# Supplementary Note: Single-residue changes in a helical minibinder against pyridoxamine 5'-phosphate oxidase

Target, pyridoxamine 5'-phosphate oxidase from Actinomycetes (possibly one domain of it): MATWAEFTAEQPDMAAFVESRFAADRHALIATLRRDGAPRISGVEPDFLDGELWAGMMPNSLKSRDLRRDSRFALHCMSTTASMTEAGDAKISGTAEFWNNKDDYLKNLFDRTGWQPEPEEIDLFRFDVTEVVQITVEGDEMAVLSWHEGKGTRRVSKK

Starting binder, 66 residues: QNPFKVAQPIIREAVKEGISEEDTREGIAAMPLHAPYADSERFNTQFDTVYRFYAINYGDDLGESD

This is the structural model for those sequences.
Amino acid sequence: MATWAEFTAEQPDMAAFVESRFAADRHALIATLRRDGAPRISGVEPDFLDGELWAGMMPNSLKSRDLRRDSRFALHCMSTTASMTEAGDAKISGTAEFWNNKDDYLKNLFDRTGWQPEPEEIDLFRFDVTEVVQITVEGDEMAVLSWHEGKGTRRVSKK
Amino acid sequence: QNPFKVAQPIIREAVKEGISEEDTREGIAAMPLHAPYADSERFNTQFDTVYRFYAINYGDDLGESD
Repeated sequence: MATWAEFTAEQPDMAAFVESRFAADRHALIATLRRDGAPRISGVEPDFLDGELWAGMMPNSLKSRDLRRDSRFALHCMSTTASMTEAGDAKISGTAEFWNNKDDYLKNLFDRTGWQPEPEEIDLFRFDVTEVVQITVEGDEMAVLSWHEGKGTRRVSKK
Repeated sequence: QNPFKVAQPIIREAVKEGISEEDTREGIAAMPLHAPYADSERFNTQFDTVYRFYAINYGDDLGESD
């Protein structure tokens, strides 16, 4: 597993693009695994804070319980257009760690928004990454950049 | 009373009951405690943050199985 900060140090341009896609619409989608291994897709608001990737969730929500049982996740940014020509897509996969010390996260949330939930009102996860995918359209080409931990970044282009 | 702290649980319950963002905002703005602050940028930032958090998180669980 790589932390988001470790990924960013290795691939700063990909990290910046991916962060911009999740910032463009904070309502992202997360895939988690149900008790029987079936997929679940849920809404989530990822936060890039101090170089790491986080998300707060409703306490003991289904997606939170999924991640606490099986930490594997996939994130997809929300599409803002019917076409990838202007925005592109970003996908992140890895494992989520349930985070007990919420102090820094909650302080940042308060400083940014004025919202000060009690710690028990948020389940907090730090997301570590194994795969990051960026999809853009550059001129007449679709470009797919895929990073895999330990294997670097591969580019595939199609007209 | 801190109007931002009073508004937080009201927003949570409104989302839980399926009340729209517009109706929730109007309901809070009509309350005497909140009316002086309802147009402020600070209050609107807090309202948007809190409403969106609960709207995104509650809807996922209501029709699903474990």

The target enzyme makes pyridoxal 5'-phosphate, the active form of vitamin B6. The binder approached a surface built from several pieces of the target: strand residues R34 and R40 to V44, the loop residues R26, H27 and E45, the stretch from G56 to D66, and the segment from L109 to I122, which includes W115. The binder met this surface mainly with its first and third helices and its C-terminal tail.

No binding was measured; the structures and the effects described here are both output from a structure prediction model. In each round, one mutation was made in the best design so far, called the template, and compared with it.

## Helix 3 beside T113 and E45

The first round tested T45->D. T45 sat on the binder's helix 3 and packed against the target's T113. The T45->D variant's grip on the target was predicted to be about as tight as before, so the template was kept. D45 made only slight contact with T113, and I56 of the binder lost its packing on V44. The original contact was small, which may be why exchanging one compact polar residue for another mattered little.

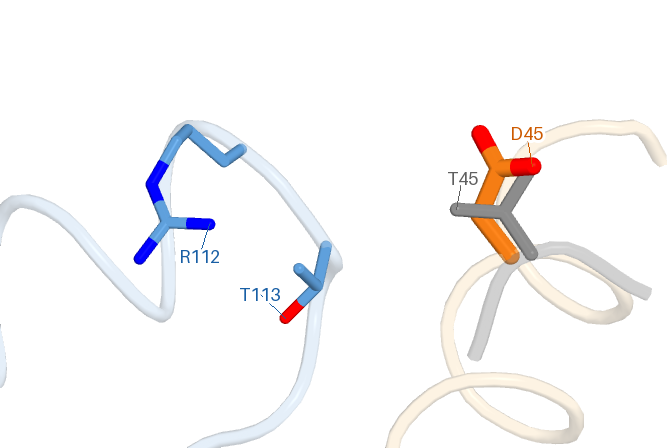
T45->D on the binder near the target's R112 and T113, with the old side chain in gray, the new one in orange and the target's residues in blue. Throughout, dashed lines are the polar contacts of just the one model drawn; only those that persist from model to model count as bonds in the text.

The second round tested R52->H, also on helix 3. R52 formed a salt bridge with the target's E45 but lay close to R26, which carries the same charge. With R52->H present, the binder's hold on the target was expected to stay about the same, and the template did not change. H52 packed on R26 instead, and the contact with E45 was gone. Losing an attraction and a repulsion together may have roughly balanced out.

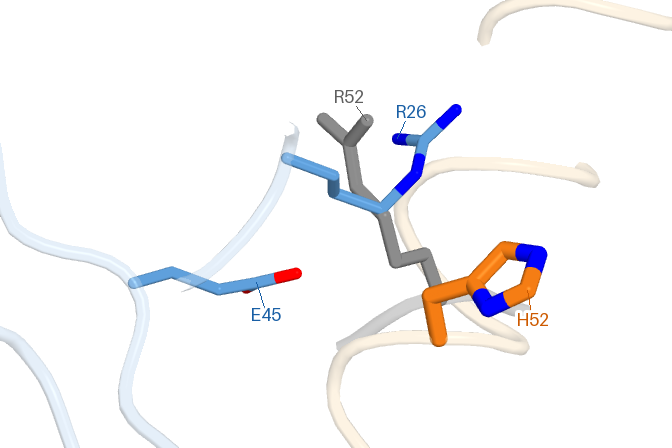
R52->H on the binder near the target's R26 and E45.

## The C-terminal tail and the strand around G43

The third round tested E64->D in the binder's tail, where E64 formed a salt bridge with the target's R40. Annotation for E64->D: affinity-enhancing, as a prediction, and plainly so. The mutation was carried into the template. D64 kept the salt bridge with R40, while Y54 lost packing on M58 and I56 lost packing on V44. Aspartate is shorter than glutamate with the same charge, but the contacts do not explain the gain.

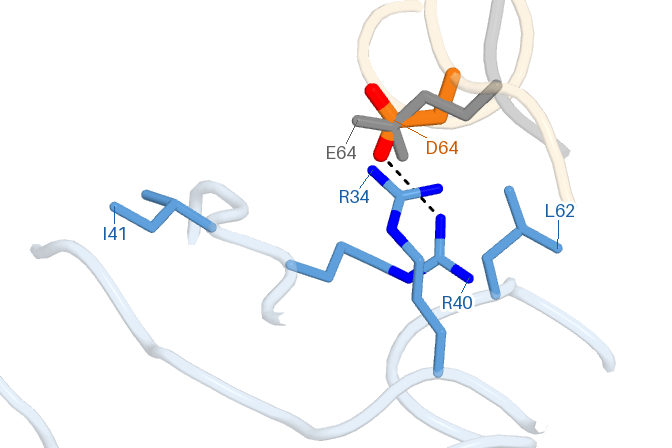
E64->D in the binder's tail near the target's R34, R40, I41 and L62.

The next round tested I56->L. I56 packed on the target's H27, G43 and E45 from the middle of the helix 3 face. The I56->L variant's grip on the target was predicted to be looser than before, and the template stood. L56 touched the same residues and V44 as well, and its backbone gained an H-bond to K63. Elsewhere, however, R42 lost its H-bond to the backbone of F110, and Q46 lost a backbone-to-backbone H-bond with T113. Leucine is as greasy as isoleucine but differently shaped, so the fit here may depend on shape as well as greasiness.

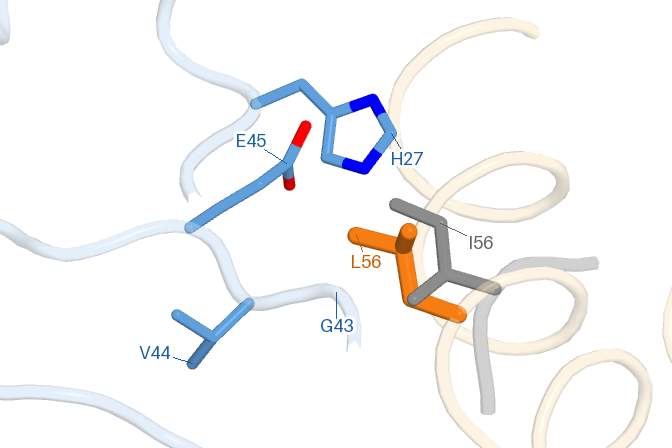
I56->L on the binder near the target's H27, G43, V44 and E45.

## Helix 3 at F110 and D111, then the tail and G43 again

The fifth round tested R42->H. The side chain of R42 made H-bonds to the backbone of the target's F110 and D111. With R42->H present, the binder's hold was predicted to loosen, and the template was retained. H42 lost both bonds and only grazed T113, although Q8 gained an H-bond to W115. Histidine is shorter than arginine and probably could not reach the same partners.

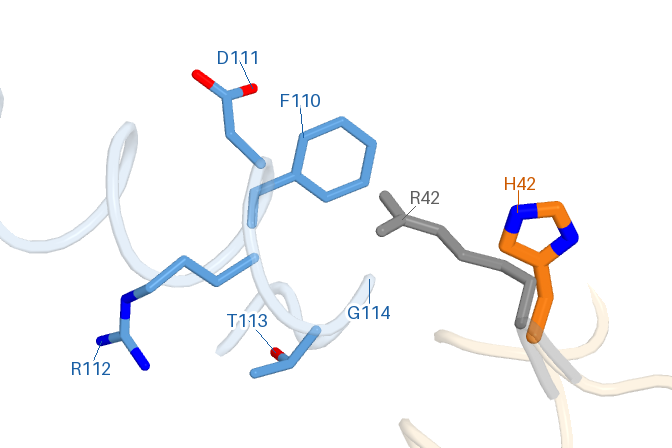
R42->H on the binder near the target's F110 to G114.

The same position was then changed by R42->N, with the same two H-bonds at stake. Annotation for R42->N: affinity-reducing, by prediction. The template was again left alone. N42 also lost both bonds and touched T113 only lightly. Asparagine can form H-bonds, so its short reach is the likelier problem.

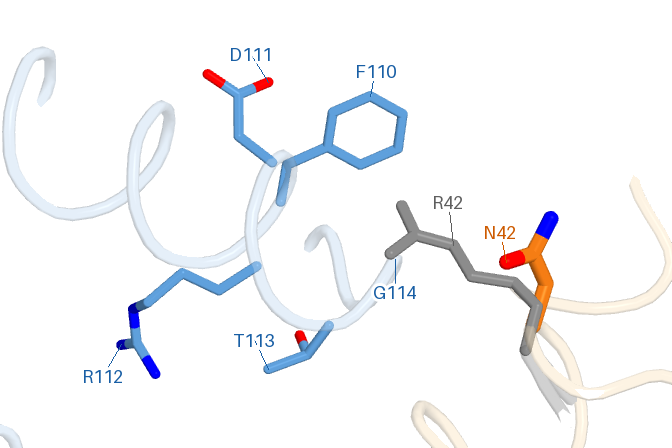
R42->N on the binder near the target's F110 to G114.

The seventh round tested S65->Q in the tail. S65 made H-bonds to the target's R34 and R40 through its backbone. The S65->Q variant's grip on the target was predicted to be about as tight as before, and the template was unchanged. Q65 kept both H-bonds. Because they come from the backbone, the change of side chain probably had little to disturb.

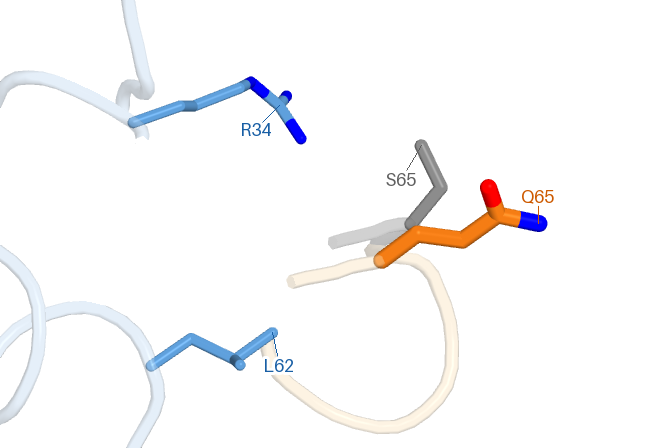
S65->Q in the binder's tail near the target's R34 and L62.

Position 56 was tested again with I56->Y, which replaced the residue packed on H27, G43 and E45. With I56->Y present, the binder's hold on the target was expected to loosen, so isoleucine stayed in the template. Y56 gained an H-bond to H27 and still packed on H27 and G43, but it lost E45. Elsewhere, Y54 shifted its packing from W115 to M58. The larger, more polar ring probably fitted this patch less well, and the new H-bond did not make up for it.

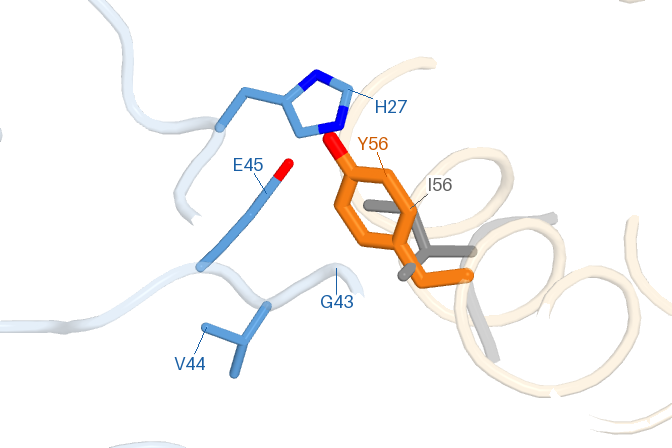
I56->Y on the binder near the target's H27, G43, V44 and E45.

## Position 46 at W115, the tail at R40, and N57 at M58

The ninth round tested Q46->F on helix 3. Q46 packed on the target's G114 and W115, and its backbone bonded to that of T113. Annotation for Q46->F: affinity-enhancing, as a prediction, and by a large margin. The mutation joined E64->D in the template. F46 kept all of these contacts, while Q8 gained H-bonds to W115 and E121. An aromatic, greasy ring is probably a better partner for the tryptophan than a polar amide.

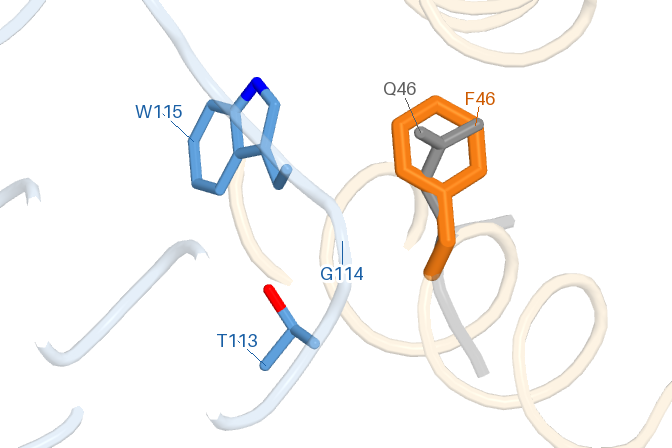
Q46->F on the binder near the target's T113, G114 and W115.

The next round tested D64->W, replacing the aspartate that formed the salt bridge with R40. The D64->W variant's grip on the target was predicted to be about as tight as before, and D64 was kept. W64 lost the salt bridge but packed on R34, R40 and L62. Broad contact from the large ring may have compensated for the lost charge pair.

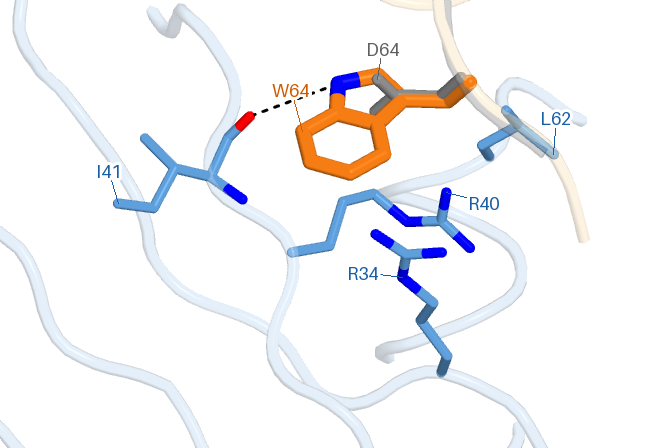
D64->W in the binder's tail near the target's R34, R40, I41 and L62.

N57->F came next. On helix 3, N57 packed on the target's M58, and its side chain made H-bonds to the backbone of M58 and to K63. With N57->F present, the binder's hold was predicted to loosen, and the template stayed as it was. F57 packed on M58 and S61 but lost both H-bonds. The salt bridge between R12 and E121 also disappeared. Phenylalanine's side chain cannot form conventional H-bonds, which probably left polar partners unsatisfied.

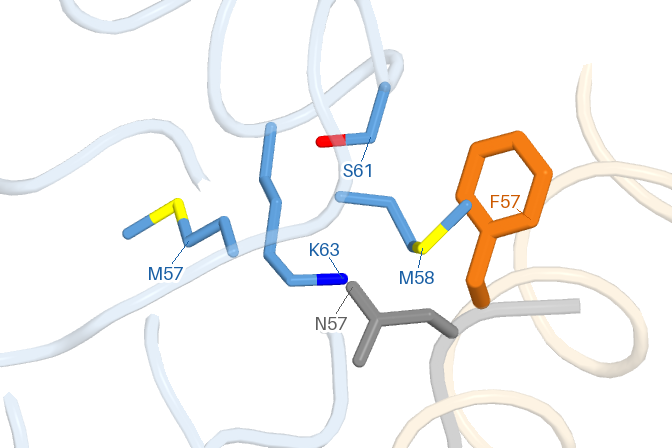
N57->F on the binder near the target's M57, M58, S61 and K63.

## Helix 1 at E121 and the end of helix 3

R12->V moved the test to helix 1, where R12 formed a salt bridge with the target's E121. Annotation for R12->V: affinity-neutral, by prediction. The template was not replaced. V12 made no lasting contact with the target, and Q8 lost its packing on W115, while F53 gained packing on G56 and Y54 on M58. The salt bridge probably contributed little, as can happen when charges are exposed to water.

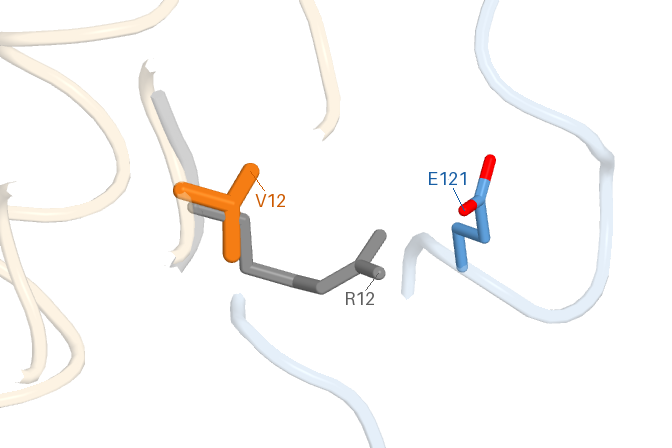
R12->V on the binder near the target's E121.

The following round tested N57->D, at the residue bonded to K63 and the backbone of M58. The N57->D variant's grip on the target was predicted to be about as tight as before, so asparagine remained. D57 kept the H-bond to the backbone of M58, formed a salt bridge with K63 and also packed on S61. Its negative charge suits the lysine, which may explain why the change was tolerated.

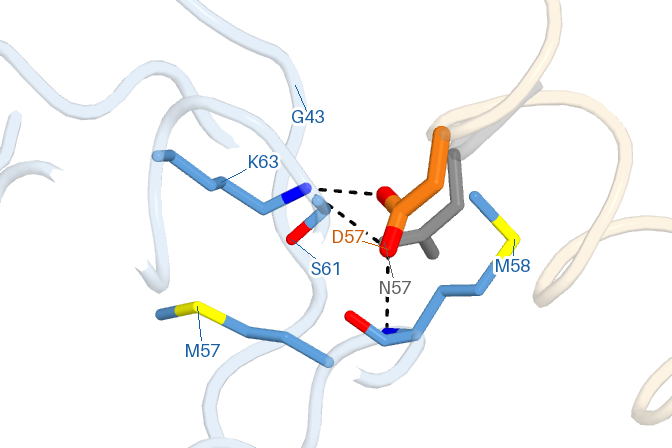
N57->D on the binder near the target's G43, M57, M58, S61 and K63.

D61->E was next. D61, near the end of helix 3, packed on the target's S61 and L62, and its side chain made an H-bond to the backbone of L62. With D61->E present, the binder's hold on the target was expected to stay about the same, and the template was kept. E61 retained the H-bond and the contact with S61 but lost its packing on L62. The two acids share the same chemistry, so the longer one could probably do much the same job.

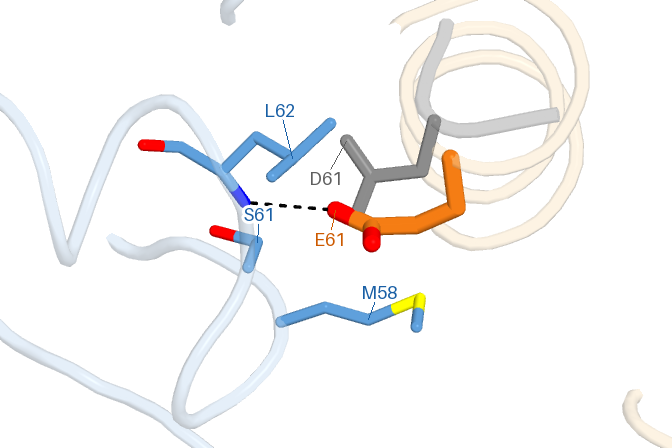
D61->E on the binder near the target's M58, S61 and L62.

## F4, position 46 and the tail

F4->I altered helix 1, where F4 packed on the target's G114. Annotation for F4->I: affinity-reducing, as a prediction. Phenylalanine stayed in the template. I4 had only a faint contact with G114. Isoleucine is greasy too but smaller, and it probably covered less of the target's surface.

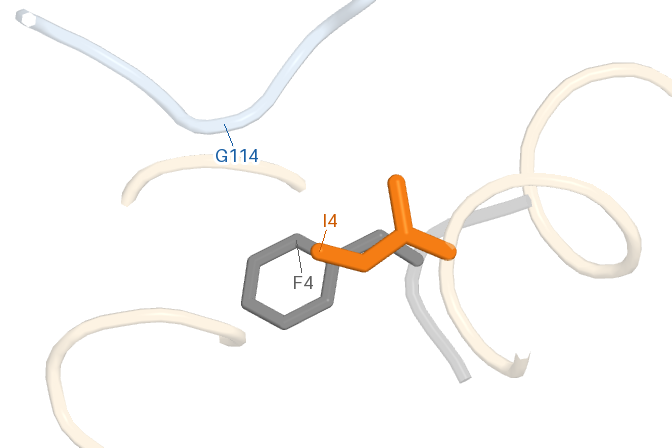
F4->I on the binder near the target's G114.

F46->K then replaced the phenylalanine packed on G114 and W115. The F46->K variant's grip on the target was predicted to be far looser than before, and the template kept F46. K46 still touched both residues and even gained an H-bond to the backbone of G114, while Q8 gained one to the backbone of Q116. These added bonds do not explain the loss. A charged, flexible chain is probably a much poorer partner for W115 than an aromatic ring.

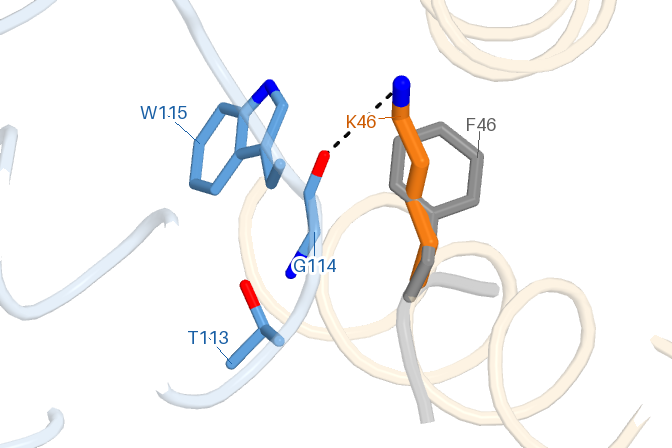
F46->K on the binder near the target's T113, G114 and W115.

S65->D returned to the tail residue that bonded to R34 and R40. With S65->D present, the binder's hold was predicted to stay about the same, and the template did not change. D65 formed salt bridges with R40 and R65 and packed on L62, but the earlier H-bonds were gone, as was the salt bridge between D64 and R40. The new charge pairs may simply have replaced the old contacts.

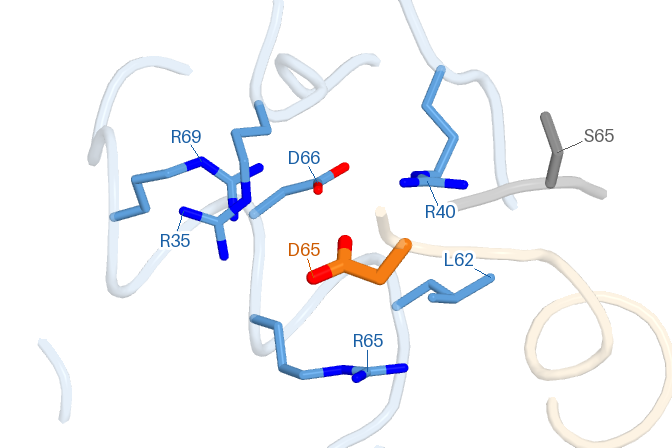
S65->D near the target's R35, R40, L62, R65, D66 and R69, with the old binder laid onto the new pose.

The last round tested D60->H on helix 3. D60 packed on the target's S42, and its side chain made an H-bond to the backbone of G43. Annotation for D60->H: affinity-neutral, by prediction. D60 stayed in place. H60 kept both contacts and also packed on G43. Either side chain can form H-bonds, which probably made the exchange easy to absorb.

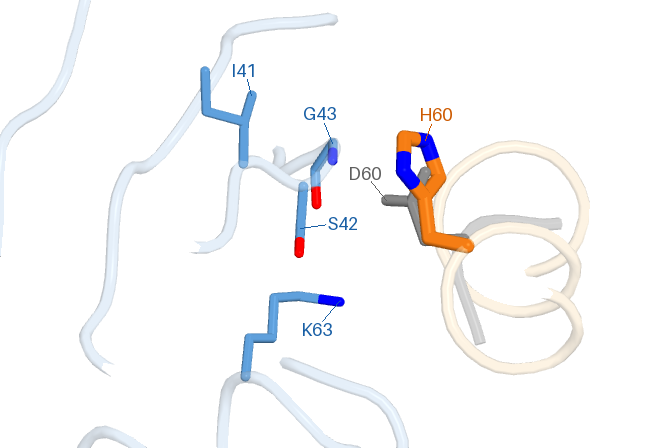
D60->H on the binder near the target's I41, S42, G43 and K63.

## The best design and what this target wants

The best design carried two mutations, E64->D and Q46->F, and was predicted to bind far more tightly than the starting binder.

Best binder: QNPFKVAQPIIREAVKEGISEEDTREGIAAMPLHAPYADSERFNTFFDTVYRFYAINYGDDLGDSD

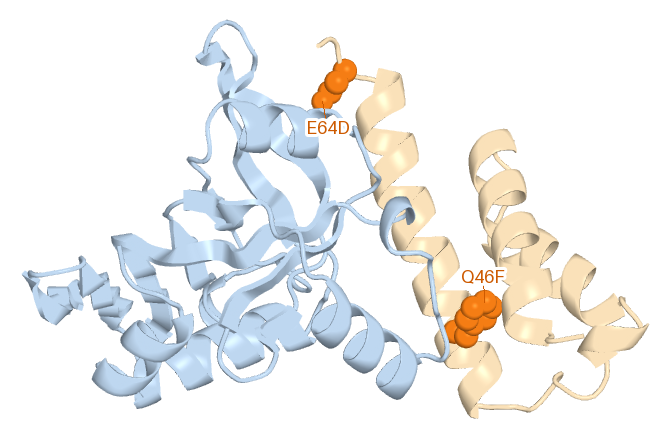
The whole final complex, with the target in pale blue, the binder in pale orange and the side chains that differ from the start shown as orange spheres.

The predictions favored a large aromatic residue at position 46, against the target's W115 and G114: phenylalanine was far better than glutamine, and lysine far worse than phenylalanine. F4, which packs on G114, was also preferred to the smaller isoleucine. At position 56, facing H27, G43 and E45, isoleucine was preferred to both leucine and tyrosine, so greasiness alone did not appear to be enough.

Two positions seemed to need particular polar side chains. Position 42 favored arginine, long enough to bond to the backbone of F110 and D111; histidine and asparagine both fell short. Position 57 favored asparagine or aspartate, which can bond to K63 and the backbone of M58, over phenylalanine.

In the tail, aspartate at position 64 was preferred to glutamate for reasons the contacts leave open, and tryptophan did about as well as aspartate. The single changes tested at positions 12, 45, 52, 60 and 61, and both of those at 65, made little predicted difference.

For this target, the predictions advise against a charged chain over W115, a short side chain at position 42, a side chain without H-bonding ability at position 57, and reshaping the residue at position 56. They also caution against judging a mutation by its number of contacts, since several variants gained contacts and were still predicted to bind less well.